Minibinder mutations against a cytosolic protein from Bacillota

The target was a cytosolic protein from Bacillota, possibly a single domain of it.

Target sequence: MSLRSTINKHFNNHSETRDKHSDPALQTHYFKTTKDKAMQQLEATFRNMKEAQIIAVSKEHGEISFNYKAGRKVFVIMTIIMVRPYRTAIDISATTESAIPFDLGYSHKLIPKLYDTIKKELDFIGTSAE

Starting binder sequence: MTDDELINEVVREALERGLSLKEADDYFRAVAREALIEAGGLSEEELDETVNELAFIYMQRYAVAFQAAQEAAQ

Here is the predicted structure of the unmutated complex.
């Protein structure tokens, strides 16, 4: 990871996962489950988490959105896509309510924490679509 | 048009298009970035920060409206 990329993460209040992200912790995570089961489990998990307030759930689009507040409020969108039988991608985007230069990277730190929570509930396969 | 009225109009348009939450987030960021570039006067860092802040505001309203529209259709 370059110095420029590291600095940009600290000054950017938005983070998204993707398959080929340069930071392995922000690569798309894959789970051995179906889309429907993942959606059901994620909704239950985050409805029972006091820091999370679910705003919208779309089974049609495979999306769950919630505000996460453990200090600063973060808007989270989880996108669930089954790429093949029992291989389901969960992508996460996170946007912090406002930017503060010396408290940067919060969204970058939140995403791995959310994935760690998800791994306790779903069977994690890896960060490659294969 | 006030800022509040503009935000509500943009949200309404995105709902009419049936955008998913992630599609709406991408849309709002693109619209905001284009408008801010046209207005000028922001550094790249200021532009990014402002786009992210606006997207947060837009998405707070969009997600609520999206859920309400789903419930009304059921």

Each reported effect rests on a modelled complex, so structures and outcomes alike were computed, not measured.

1. The first trial made the binder mutation Q67L in helix 3. Q67 had packed on target A56 and hydrogen-bonded to the backbone of target V57, both in a strand. Predicted affinity was far lower than for the starting design, and the binder had no reliable placement. Leucine cannot form a side-chain hydrogen bond, which probably explained the loss.

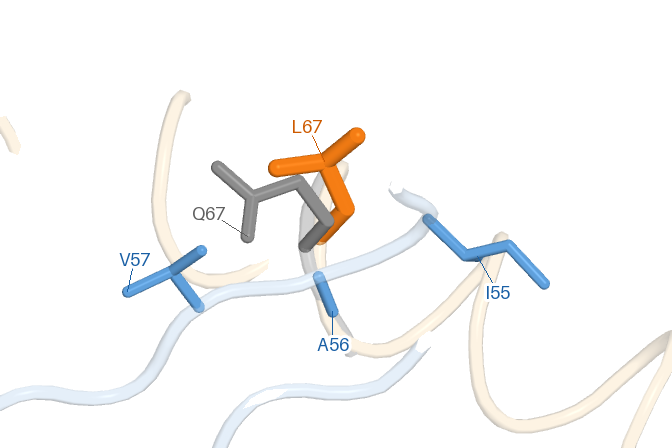
Q67L beside target I55, A56 and V57, with the old side chain gray, the new one orange and target residues blue. In every panel, a dashed line is a polar contact in that particular model; the text counts only contacts that most of the models share.

2. Q67I replaced the same glutamine, again in the starting design, with a β-branched side chain. This variant ranked far worse, and its position on the target was uncertain. Two nonpolar shapes had given the same result, suggesting that the strand backbone needed a polar partner here.

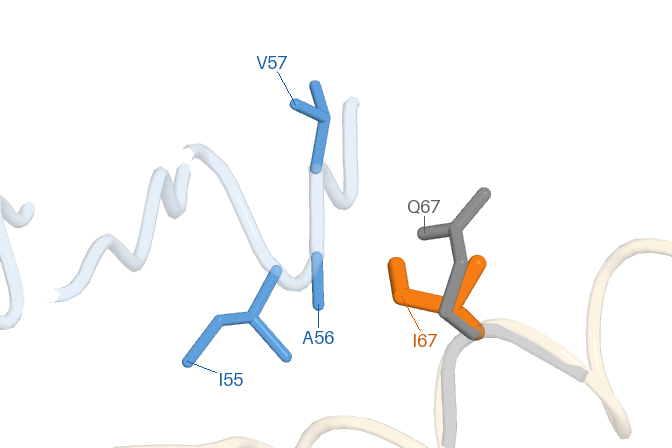
Q67I, laid onto the earlier pose, near target I55, A56 and V57.

3. Q70H altered the next turn of helix 3, where binder Q70 also hydrogen-bonded to the target V57 backbone. The mutation was predicted to be neutral and was not kept. H70 made no lasting contact, while binder F56 gained packing on target V74 and binder D25 lost it on target I77. The bond from Q70 appeared more dispensable than that from Q67.

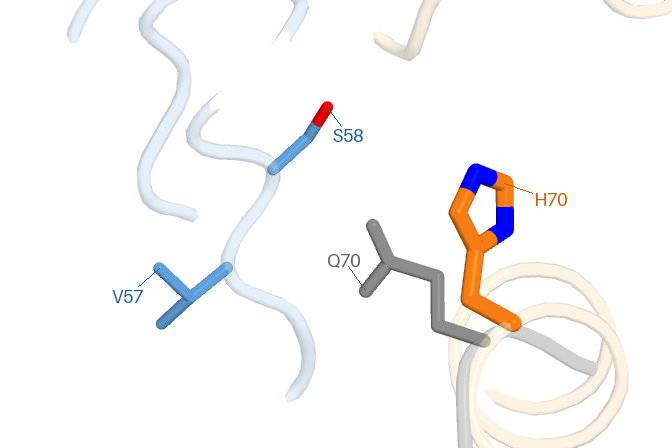
Q70H near target V57 and S58.

4. E9S, A30G and V64T placed a mutation in each binder helix. E9 and A30 had no steady target contact, and V64 only grazed target I55. The combination came out far ahead in the prediction and became the best design so far. The new residues were no more engaged than the old, and binder D25 lost its packing on target I77. Contacts did not explain the gain, and no single mutation could be credited.

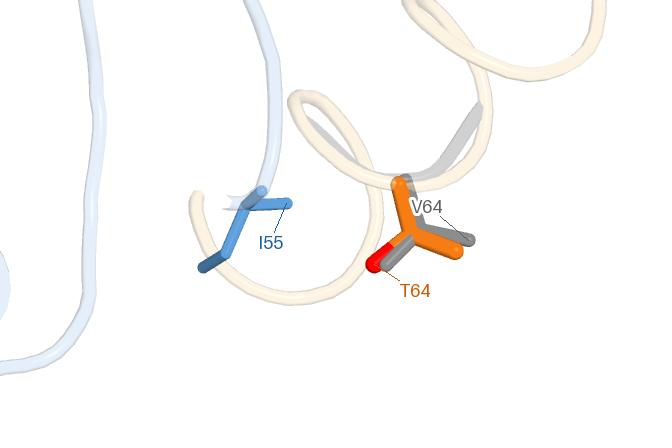
V64T beside target I55.

5. S9E and T64V restored two original residues, together with V10T in helix 1. Of the residues replaced, only T64 reached the target, brushing I55. Predicted affinity was essentially unchanged, and the variant was set aside. Binder D25 regained its packing on target I77. G30 was still present, hinting that it mattered in trial 4, although V10T confounded the comparison.

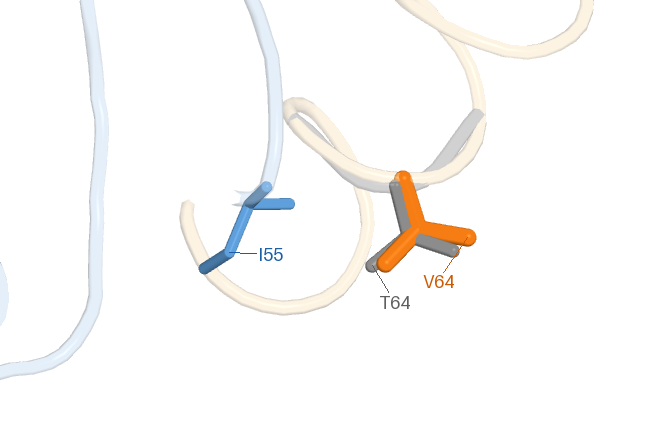
T64V beside target I55.

6. D26M, F56E and T64V were combined next. Binder D26, in helix 2, lay near the like charge of target E16, and T64 grazed target I55. Binder F56, in helix 3, packed on target K73, V74, F75, T95, T96 and E97. The set ranked far worse than the best design so far and gave no dependable binding mode. Exchanging a broadly packed ring for a carboxylate near target E97 was a plausible cause, though not an isolated one.

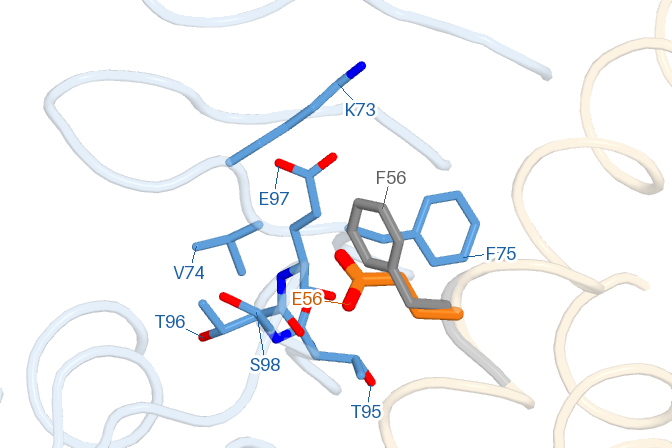
F56E, laid onto the earlier pose, among target K73, F75, T95 and E97.

7. L21E, F56Y and F66W changed three hydrophobic binder residues. L21, in helix 2, packed on target E63 and I77, and its backbone hydrogen-bonded to E63. F56 covered the patch around target F75, and F66 rested on target S58. Predicted affinity fell sharply, and the complex could not be modelled with confidence. A glutamate beside target E63 may have been repelled, or the larger rings may have fitted poorly.

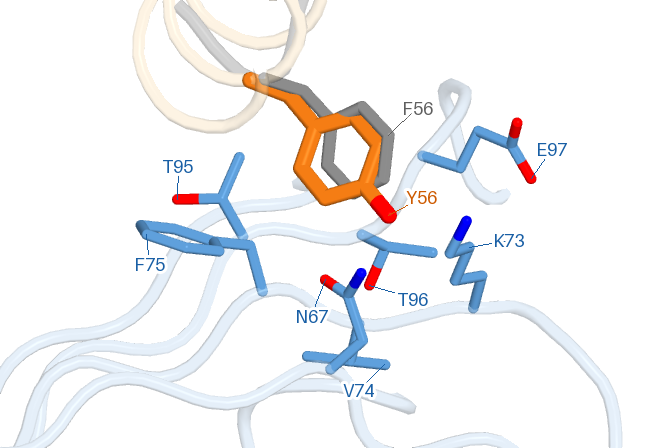
F56Y, laid onto the earlier pose, near target N67, K73, F75 and E97.

8. D25L, T64W and Q70F introduced larger hydrophobic side chains. Binder D25 had sat near the negative charge of target E16, T64 beside target I55, and Q70 against the target V57 backbone. Together the mutations were predicted to be strongly deleterious, leaving no reliable pose. Any benefit from removing the charge repulsion was apparently outweighed, perhaps by crowding from the tryptophan.

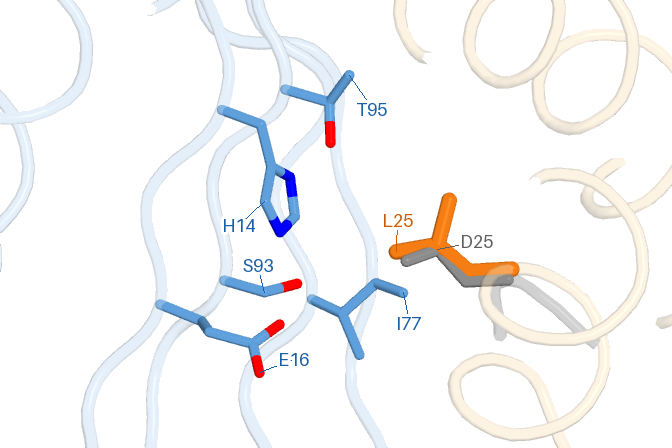
D25L near target H14, E16, I77, S93 and T95.

9. V10T, E34D and Y58F were conservative mutations in helices 1, 2 and 3, at binder positions without steady target contact. The variant ranked far better and became the best design so far. None of the new residues engaged the target, and binder E53 lost a hydrogen bond to the target A99 backbone. The contacts left the gain unexplained; a change in the packing of the binder's own helices was one possibility.

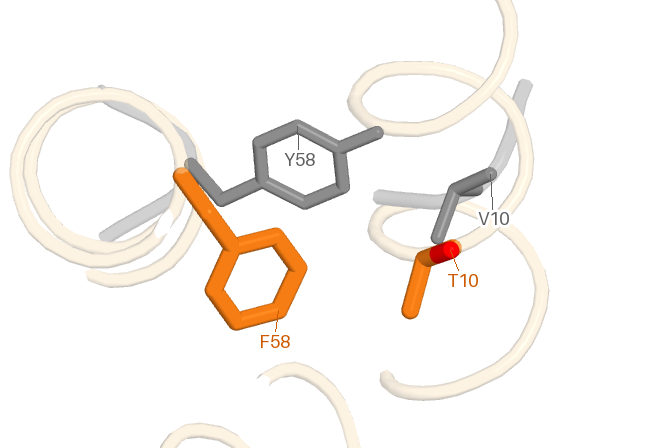
V10T and Y58F, with no target residue close enough to draw.

10. The next trial combined R29A, E53K and F56L. Binder R29, in helix 2, hydrogen-bonded to target H14 and T95 and packed on H14. E53 skimmed target S98, and F56 lay across the F75 patch. Predicted affinity was lower. A29 and K53 only brushed target R4 and E97, respectively. L56 still packed on target F75, T95 and E97 but no longer on K73, V74 or T96. The lost arginine bonds and the reduced coverage could both have contributed.

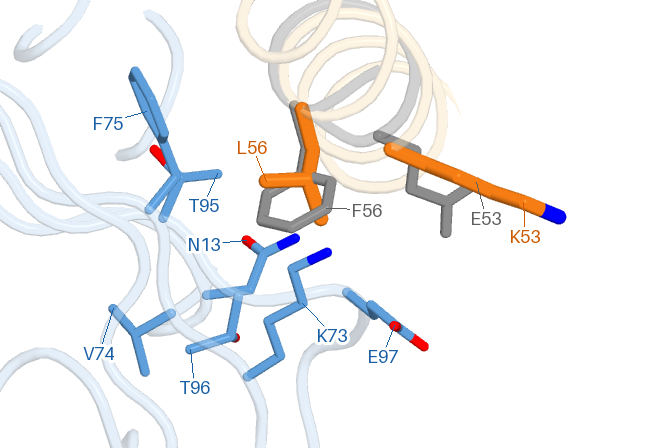
F56L and E53K near target N13, K73, F75, T95 and E97.

11. T50R changed a helix 3 residue that had no persistent target contact. It came out ahead in the prediction and was carried forward. R50 also stayed clear of the target, while binder K22 gained packing on target S93 and binder N52 lost its contacts with target N13. These shifts gave no clear explanation, although arginine's greater helix propensity may have helped.

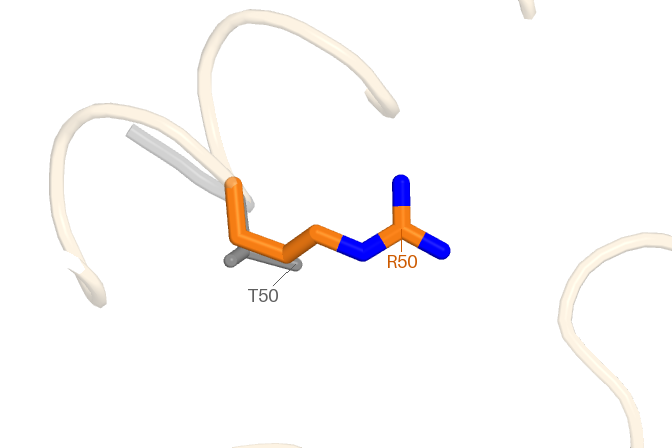
T50R, with no target residue close enough to draw.

12. G18I, K22Y and D48E were applied together. Binder G18, in a loop, grazed target H61, and D48 grazed target N12. Binder K22, in helix 2, formed a salt bridge with target E16, packed on S93 and hydrogen-bonded through its backbone to E63. The variant fell far behind in the prediction, with no settled position on the target. Losing either the salt bridge or the loop glycine's conformational freedom could have been responsible.

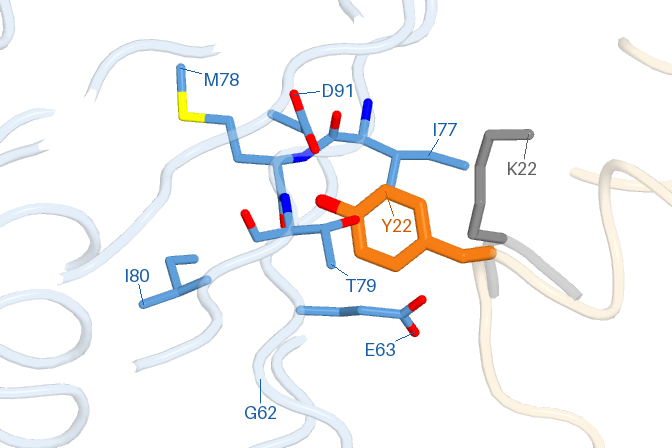
K22Y, laid onto the earlier pose, near target E63, I77, T79 and D91.

13. L21I, D26N and D48T altered the binder leucine on target E63 and I77, the aspartate near target E16, and the aspartate bordering target N12. The set was predicted to be neutral and was not retained. I21 kept the leucine's contacts and added target F75, N26 made no steady contact, and T48 still grazed N12. Binder K22 moved from target S93 to I77, where binder D25 also packed. Isoleucine seemed an adequate substitute, and removing the like charge brought no evident gain.

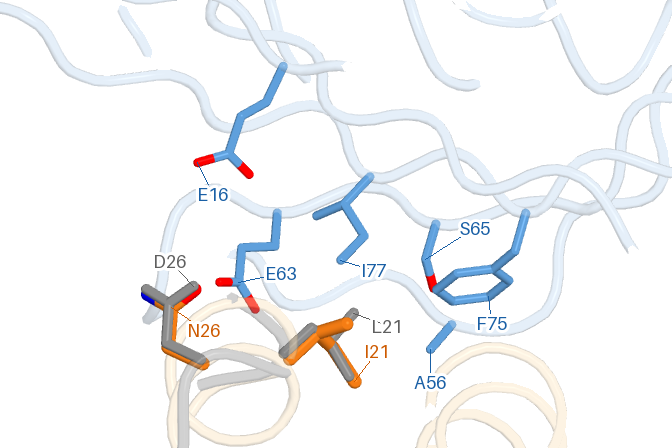
L21I and D26N near target E16, E63, F75 and I77.

14. K22Y was then tested alone, replacing the lysine paired with target E16. It ranked level with the best design so far and was not kept. Y22 packed on and hydrogen-bonded to E16 and preserved the backbone bond to target E63, apparently compensating for the salt bridge. Binder D26 moved away from E16, and binder N52 lost its bond to target N12. The loss in trial 12 therefore probably involved G18I or D48E.

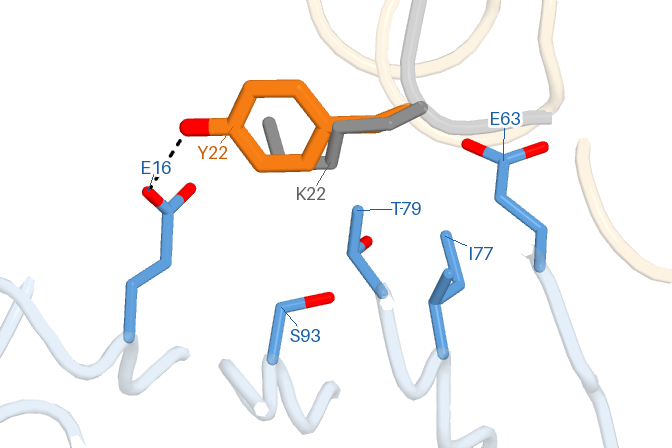
K22Y near target E16, E63, I77 and S93.

15. F56H, Q60F and A63S changed successive turns of helix 3. Binder F56 covered the F75 patch, Q60 hydrogen-bonded to target N67, and A63 packed on target I55 and F75. Predicted affinity was much lower. H56 packed on target T95, T96 and E97 and bonded to the T95 and E97 backbones, but left K73, V74 and F75. F60 packed on I55 and N67 without a hydrogen bond, while S63 kept the alanine's packing and bonded to target S65. Binder L21 also lost contact with target I77. The new polar bonds probably failed to offset the lost packing and the lost bond to N67.

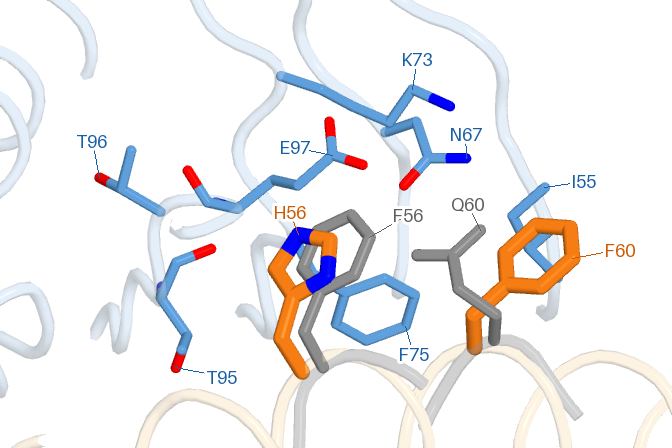
F56H and Q60F near target I55, N67, F75, T95 and E97.

16. K22R, E44D and Q70F changed the binder lysine paired with target E16, a helix 3 glutamate without steady contact, and the glutamine bonded to target V57. The ranking hardly moved, and the variant was not adopted. R22 retained the salt bridge and backbone bond, and packed on target I77 instead of S93. Neither D44 nor F70 held a contact. As in trial 3, the Q70 bond appeared expendable.

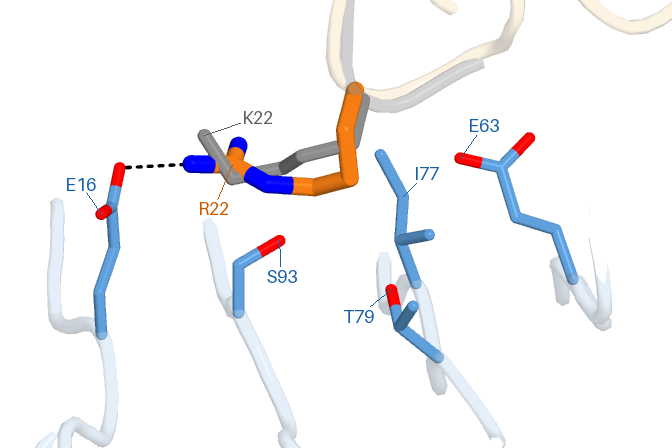
K22R near target E16, E63, I77 and S93.

The best design overall came from trial 11 and carried E9S, V10T, A30G, E34D, T50R, Y58F and V64T. It ranked far better than the start and had a confidently predicted interface.

Final binder sequence: MTDDELINSTVREALERGLSLKEADDYFRGVARDALIEAGGLSEEELDERVNELAFIFMQRYATAFQAAQEAAQ

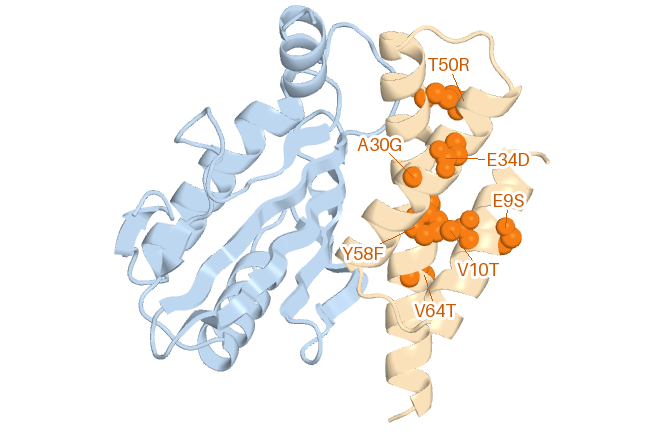
The final complex, with the target pale blue, the binder pale orange and side chains that differ from the start as orange spheres.

Against this target, the predictions favored a glutamine at binder position 67 to bond with the target V57 backbone; leucine and isoleucine there were strongly deleterious. They also favored phenylalanine at 56 over target F75 and its neighbors, although every replacement came with other mutations. The same caveat applied to binder R29 on target H14 and T95, and to binder Q60 on target N67. Position 21 accepted leucine or isoleucine against target I77, and position 22 accepted lysine, arginine or tyrosine as a partner for target E16. Position 70 was permissive.

Combinations that put acidic residues at 21 or 56, or bulky ones at 18, 64 or 66, ranked far worse and would be best avoided. Every predicted gain came from positions with little or no target contact, so the predictions favored preserving the main contacts while varying the helices around them.